Researcher: The surface this nanobody covers, on a WYL domain-containing protein from Myxococcota, combines strands bearing hydrophobic side chains with loops rich in charged ones.

The target sequence is MHADHQVFLDAIAAKRKLSVRFFDRKKNKERVVTCAPLDFGPLRGELEPVDRYQLWDLEGKRKPLNIPLLPADVVTMTPLDDTFDPATIITWAFKPGAWRVPRDWAEFS

The starting binder, numbered sequentially rather than by an antibody scheme, is QVQLVESGGGSVQAGGSLRLSCAASGSIDSINGYGWFRQAPGKEREGVAALENFDEGTYYANSVKGRFTVSLDNAKNTVYLQMNSLKPEDTALYYCAASKGPFMWAFDQEFYDYWGQGTQVTVSA

Structure prediction before any mutation:
Amino acid sequence: MHADHQVFLDAIAAKRKLSVRFFDRKKNKERVVTCAPLDFGPLRGELEPVDRYQLWDLEGKRKPLNIPLLPADVVTMTPLDDTFDPATIITWAFKPGAWRVPRDWAEFS
Amino acid sequence: QVQLVESGGGSVQAGGSLRLSCAASGSIDSINGYGWFRQAPGKEREGVAALENFDEGTYYANSVKGRFTVSLDNAKNTVYLQMNSLKPEDTALYYCAASKGPFMWAFDQEFYDYWGQGTQVTVSA
Repeated sequence: MHADHQVFLDAIAAKRKLSVRFFDRKKNKERVVTCAPLDFGPLRGELEPVDRYQLWDLEGKRKPLNIPLLPADVVTMTPLDDTFDPATIITWAFKPGAWRVPRDWAEFS
Repeated sequence: QVQLVESGGGSVQAGGSLRLSCAASGSIDSINGYGWFRQAPGKEREGVAALENFDEGTYYANSVKGRFTVSLDNAKNTVYLQMNSLKPEDTALYYCAASKGPFMWAFDQEFYDYWGQGTQVTVSA
């Protein structure tokens, strides 16, 4: 897990936006995004499980908005003063109990 | 809304190959990943292969790893499943699925928002 792992967890709990600097392997460069932290862990049923930070790009100009990052590709995760509203992000058919990281996001916990 | 249309199914003898296609249309900008699922008669639907859109990472069920390859043609908005070295136990109705959510449940069908009608693959001994 990344050195800023606790920052990520605290941001989930507080619904706090993050500024995340990371290495984009496909573009072969560092990028910085303003995001909502969604979850941490491997894919369910993955044969060779690898932990990922699931981030949601709040800038909305680049697709796809979901950014799954390996811990090794994260440079920094920095909390911002702003918060996000989970109801504006979760547009998919949400299932209770889906998250690996516990949170109190009301109907989206 | 997103529509998914599978094609390319058919009958083949064991050891043969088929390529399935899944054409995606509609509000596809909202899609974070695609999955291929299959359901054999009398069995529960199971995940086969998946592709996440950010890095085009691919994931495979153990029973098909090394034989099946999932890929995406962004220009055509079409997901493919190349199936090689087919076995009778690969006989099933194959479904394409797409997810708007974070792509961390590749093989859990309840986290896919859109589904195709399926295309039949039959592999004879």

Modeller: The binder's CDR1 lies by target Lys63 and Asn66, CDR2 reaches Ile67 and Pro68, and CDR3 spans Arg44, Trp92 and Lys95. Every structure and binding effect here is a computational prediction, not a measurement.

Researcher: Does D29N/N32F/Y59L damage binding?

Modeller: It does; predicted binding suffers badly, and no reliable pose emerges. Originally, CDR1's Asp29 touches target Lys63 and Asn32 hydrogen-bonds to the target's Asn66 backbone, while CDR2's Tyr59 bonds to target Arg52. Phenylalanine and leucine side chains cannot make those bonds, which may explain the loss.

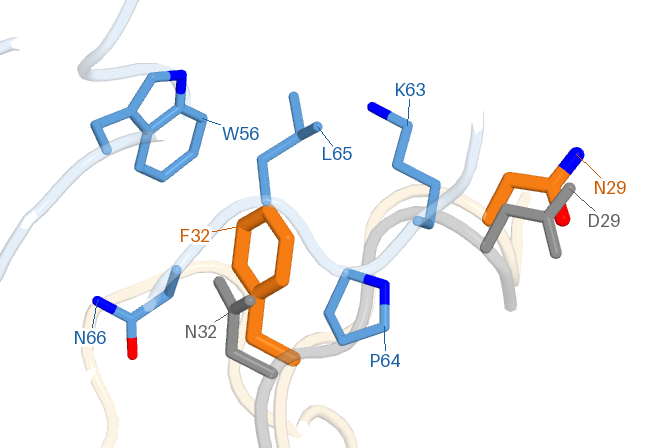
N32F and D29N near target Lys63 and Asn66, with old side chains gray, new ones orange and target residues blue. Here and below, any dashes link polar atoms that lie close in one sampled model; the text follows the consensus of the predictions, so the two can differ.

Researcher: Would N32S/N53T/F103V be preferred over the starting design?

Modeller: No; neither is predicted to bind better. Ser32 still hydrogen-bonds to target Asn66, so a small polar residue seems sufficient. CDR2's Thr53 only grazes target Pro64, where asparagine rested, and CDR3's Val103 loses the backbone bond to Asn66, apparently at little net cost.

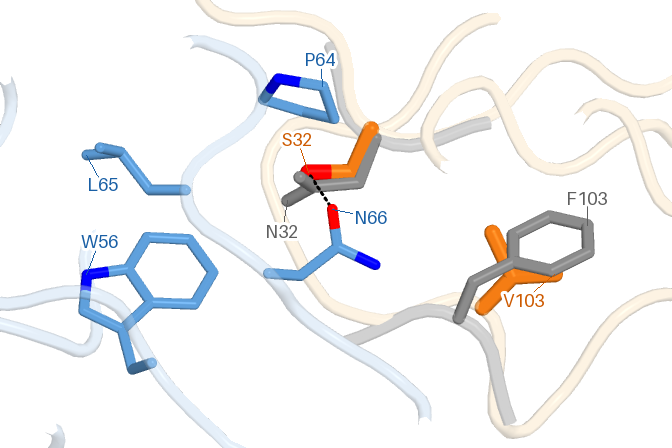
N32S and F103V near target Pro64 and Asn66.

Researcher: Would K100R/G101Y/E110Y, in CDR3, strengthen the grip?

Modeller: No, the predicted grip is far weaker, with no dependable placement. Lys100 normally bonds to the target's Thr91 backbone, Gly101 skims target Trp56 and Trp92, and Glu110 touches target Lys95. Tyrosine may not fit where glycine sat, though any of these substitutions could be responsible.

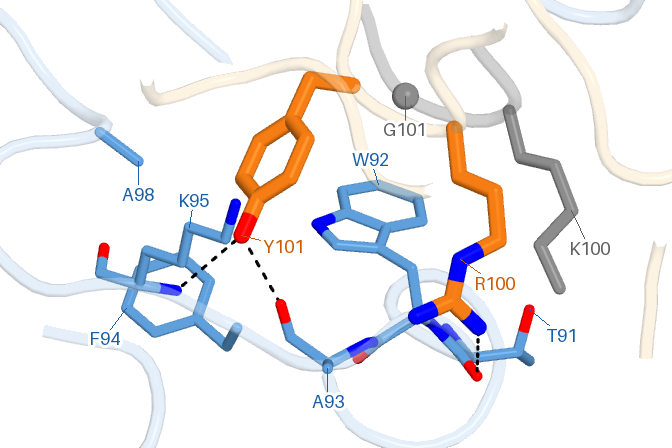
G101Y and K100R near target Thr91 and Trp92.

Researcher: What is your best estimate for D55N/G101P?

Modeller: It weakens binding, by this estimate. In CDR2, Asp55 hardly reaches target Lys26, whereas Asn55 bonds to the target's Pro68 backbone. Pro101 settles against target Trp92, but binder Asp113 loses its bond to target Ala93. The contacts don't clearly explain the decline; proline may restrict a loop that needs glycine's flexibility.

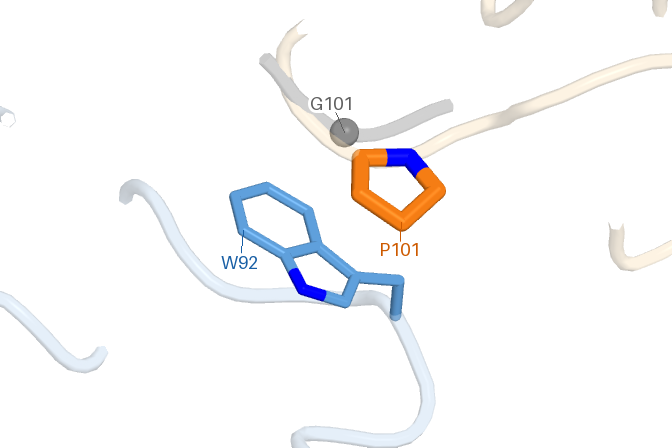
G101P beside target Trp92.

Researcher: Is complex formation favoured or disfavoured by N32Y/P102V?

Modeller: Strongly disfavoured in the prediction, which cannot settle on a pose. Tyrosine puts a large ring where Asn32 bonds to target Asn66. Valine removes CDR3's rigid proline, which lies against target Leu38 and Trp92. Either crowding or an altered loop shape is plausible.

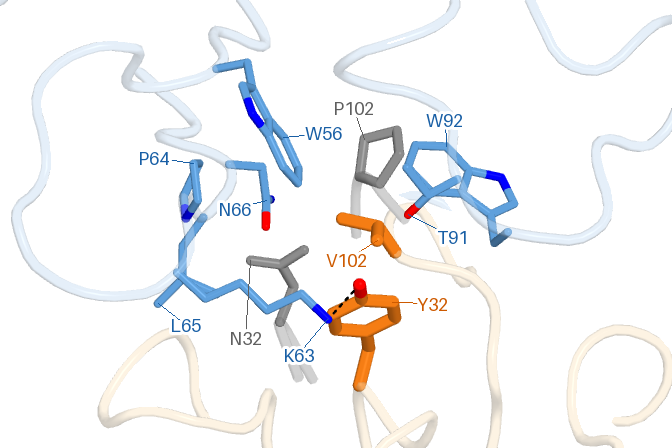
P102V and N32Y near target Asn66 and Trp92.

Researcher: Does W105D/F111Y, in CDR3, harm binding?

Modeller: It doesn't; modelled binding is stable. Trp105 touches target Arg44 and Ala98, and aspartate keeps only the arginine, whose charge it complements. Tyr111 covers target Lys95 and Ala98 as phenylalanine does. The large tryptophan looks dispensable.

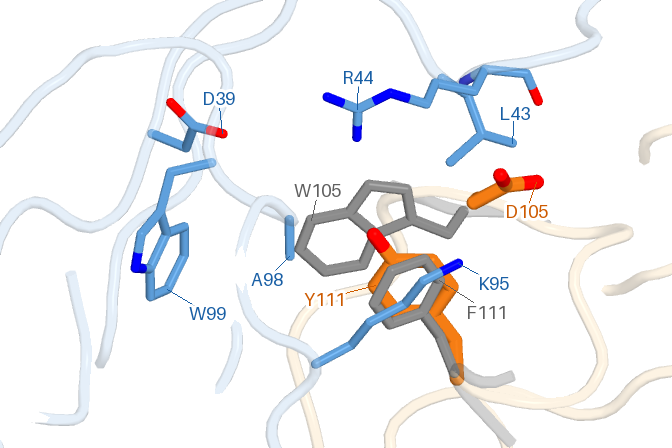
W105D and F111Y near target Arg44, Lys95 and Ala98.

Researcher: Would F54D/D113E be preferred over the starting design?

Modeller: No, the starting design is predicted to bind far better, and the mutant's position is uncertain. CDR2's Phe54 sits on target Phe22, Ile67 and Pro68, a greasy patch that probably resists a charged aspartate. Lengthening CDR3's Asp113 could also disturb its bond to the target's Ala93 backbone.

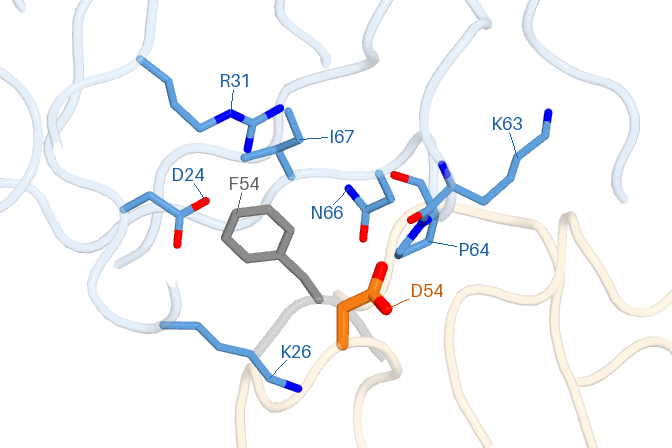
F54D, laid onto the earlier design's pose, near target Asp24 and Ile67.

Researcher: Would D55F/M104L tighten the grip?

Modeller: Yes, it greatly strengthens predicted binding, and this mutant becomes the current lead. Where Asp55 made little contact, Phe55 covers target Ile67, Pro68 and Leu69, while neighbouring Phe54 gives up Phe22 and Pro68. CDR3's Leu104 keeps methionine's backbone bond to target Arg44 and contact with Gln54, exchanging Asp39 for Trp99. Better hydrophobic burial probably helps, though the credit is shared.

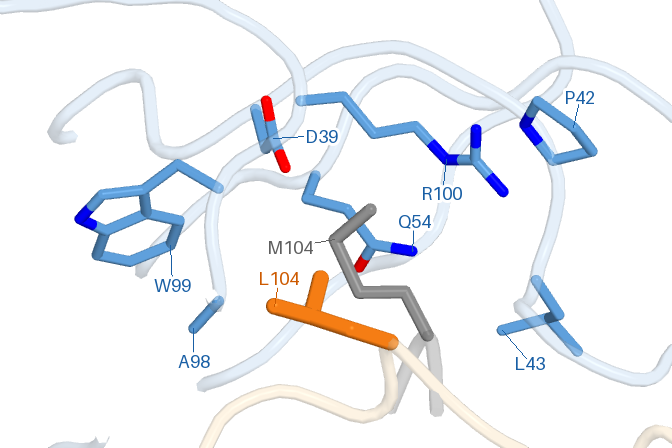
M104L near target Asp39, Gln54 and Trp99.

Researcher: Does N32L/F54I/L104I strengthen, weaken or preserve binding?

Modeller: It weakens it sharply, by this estimate, leaving no trustworthy pose. Leu32 lacks the polar group that bonds to target Asn66. Ile54 removes the ring on target Pro64 and Ile67, and Ile104 branches close to the backbone that bonds to target Arg44. Hydrophobicity alone seems insufficient.

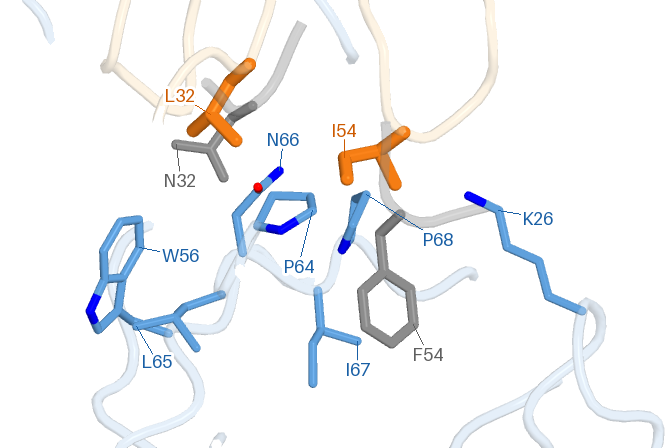
F54I and N32L near target Pro64, Asn66 and Ile67.

Researcher: Does F54Y/A106L favour complex formation?

Modeller: Yes, the prediction favours it, so both substitutions join the current lead. Tyr54 keeps the contacts with target Pro64 and Ile67 and adds hydrogen bonds to Asp24, Arg31 and, through backbone, Lys26. Its hydroxyl appears to suit the patch's polar rim. CDR3's Leu106 retains alanine's backbone bond to target Arg44 and also reaches Leu43, Gly45 and Glu46.

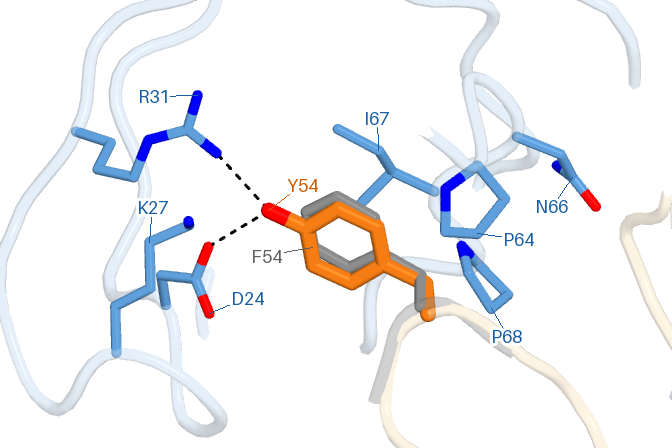
F54Y near target Asp24, Arg31 and Ile67.

Researcher: Does Y59I/K100R damage binding?

Modeller: It does; computed binding falls steeply. Ile59 still touches target Leu43 and Glu46 but cannot make tyrosine's bond to Arg52, and binder Leu106 loses target Gly45 and Glu46. Arg100 stays on target Trp92 and adds a bond to the Thr91 backbone. The missing hydroxyl is a likely cause, although arginine also appears in an earlier poor mutant.

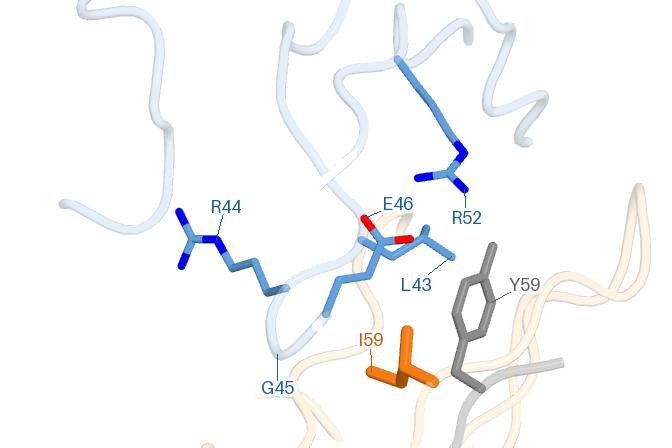
Y59I near target Leu43, Glu46 and Arg52.

Researcher: Would Y54Q/P102Q be preferred over the current lead?

Modeller: No, the lead is expected to bind better. Gln54 bonds to target Arg31 and the Pro64 and Asn66 backbones, but loses Asp24. Gln102 keeps proline's contacts with target Leu38, Trp92 and Trp99 but loses Trp56, and binder Phe103 loses its bond to target Asn66. Flexible polar chains may fit less well than these rings.

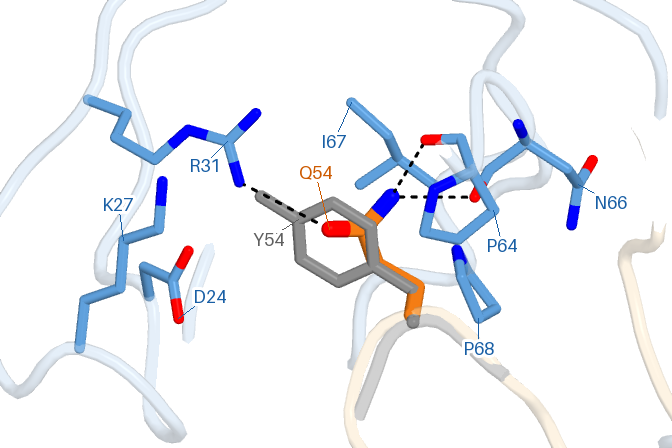
Y54Q near target Asp24, Arg31 and Pro64.

Researcher: Would D29V/I31P, in CDR1, strengthen the grip?

Modeller: No, predicted binding stays roughly where it is. Val29 touches target Lys63 as aspartate does, and Pro31, like isoleucine, only brushes target Pro64. The charge at binder position 29 therefore seems unimportant.

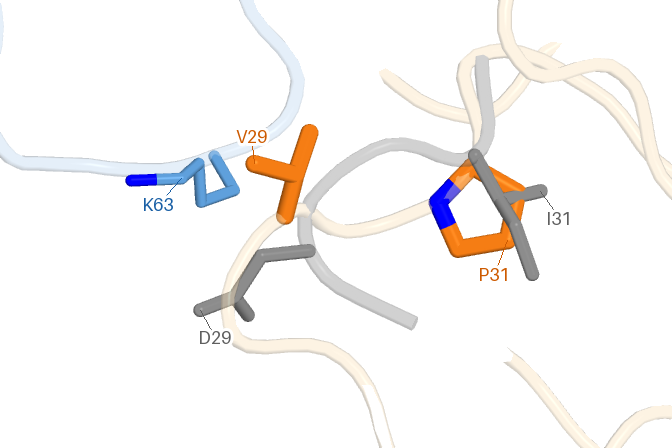
D29V and I31P near target Lys63.

Researcher: What would you estimate for N32S/W105D?

Modeller: It preserves binding, by this estimate, and the lead is unchanged. Ser32 loses asparagine's bond to target Asn66 and scarcely reaches it, so that bond looks expendable when the replacement is small. Asp105 takes tryptophan's place against target Arg44, while binder Leu104 gains target Ala98.

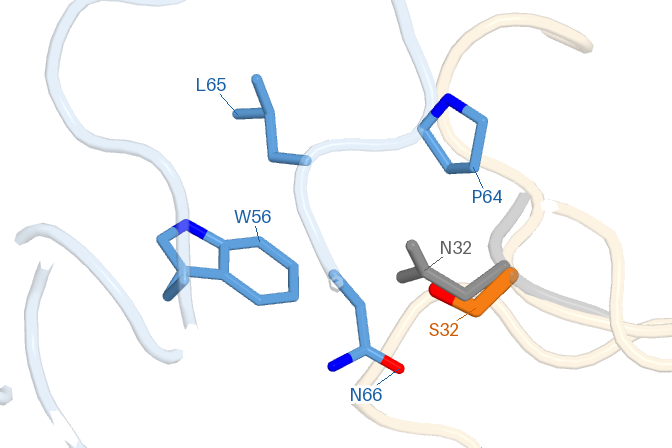
N32S near target Pro64 and Asn66.

Researcher: Is complex formation favoured or disfavoured by N53K/F55V/F111S?

Modeller: Heavily disfavoured in the model. Lys53 loses asparagine's contact with target Pro64. Val55 keeps only target Pro68, giving up Lys26, Ile67 and Leu69, and Ser111 leaves target Lys95 and Ala98. Binder Asn32 also detaches from target Asn66. A new salt bridge from binder Asp108 to Lys95 apparently cannot offset the lost packing.

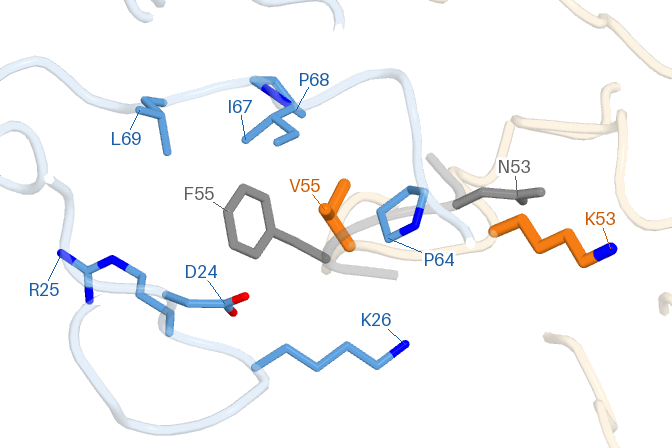
F55V and N53K near target Pro64, Ile67 and Pro68.

Researcher: Does S99T/F103V/W105D, in CDR3, hurt binding?

Modeller: It doesn't; predicted binding improves, and these substitutions are kept. Neither serine nor threonine at binder position 99 holds a steady target contact. Val103 drops phenylalanine's contact with target Leu43 but keeps the backbone bond to Asn66, and Asp105 stays on target Arg44. Binder Asp108 gains a salt bridge to target Lys95, and Leu104 and Phe107 reach target Ala98 and Gly45. F103V and W105D each appear in neutral mutants, so the gain may come from Thr99 or the combination reshaping the loop.

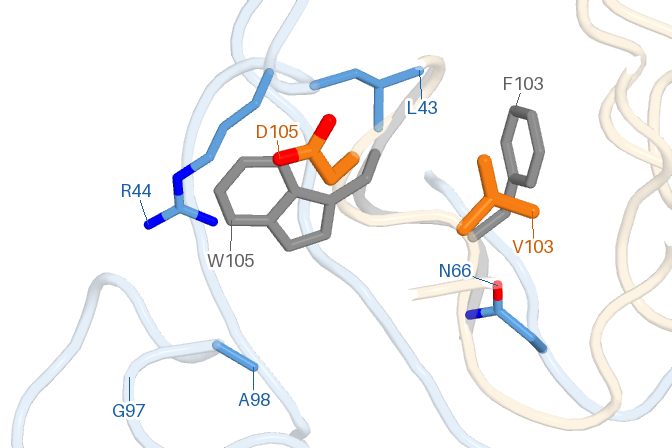
F103V and W105D near target Leu43, Arg44 and Asn66.

Researcher: Which design is best overall?

Modeller: That last mutant, carrying F54Y/D55F/S99T/F103V/M104L/W105D/A106L. It has a confidently modelled interface and is predicted to bind far better than the start.

Its sequence is QVQLVESGGGSVQAGGSLRLSCAASGSIDSINGYGWFRQAPGKEREGVAALENYFEGTYYANSVKGRFTVSLDNAKNTVYLQMNSLKPEDTALYYCAATKGPVLDLFDQEFYDYWGQGTQVTVSA

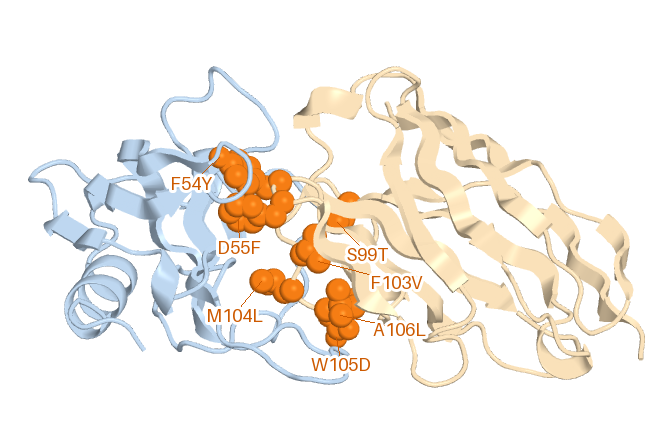
The final complex, with the target pale blue, the binder pale orange and side chains differing from the start as orange spheres.

Researcher: What does this target want from a binder?

Modeller: In CDR2, the predictions favour aromatic rings over target Ile67 and Pro68: Phe55 for packing, and Tyr54 for packing plus bonds to target Asp24 and Arg31. They also favour keeping Tyr59, which bonds to target Arg52.

In CDR3, they favour Pro102 against target Leu38 and Trp92, leucines at 104 and 106 with backbone bonds to target Arg44, and an aromatic residue at 111 over target Lys95 and Ala98. Asp108 complements that lysine. Binder positions 29, 31, 103 and 105 look more tolerant, while 32 seems to need a small polar side chain.

They argue against bulky residues at binder position 32, replacing Gly101 or Pro102, arginine at 100, and removing the rings at 54, 55, 59 or 111. Each warning rests on combined substitutions, so the blame on any one position is an inference.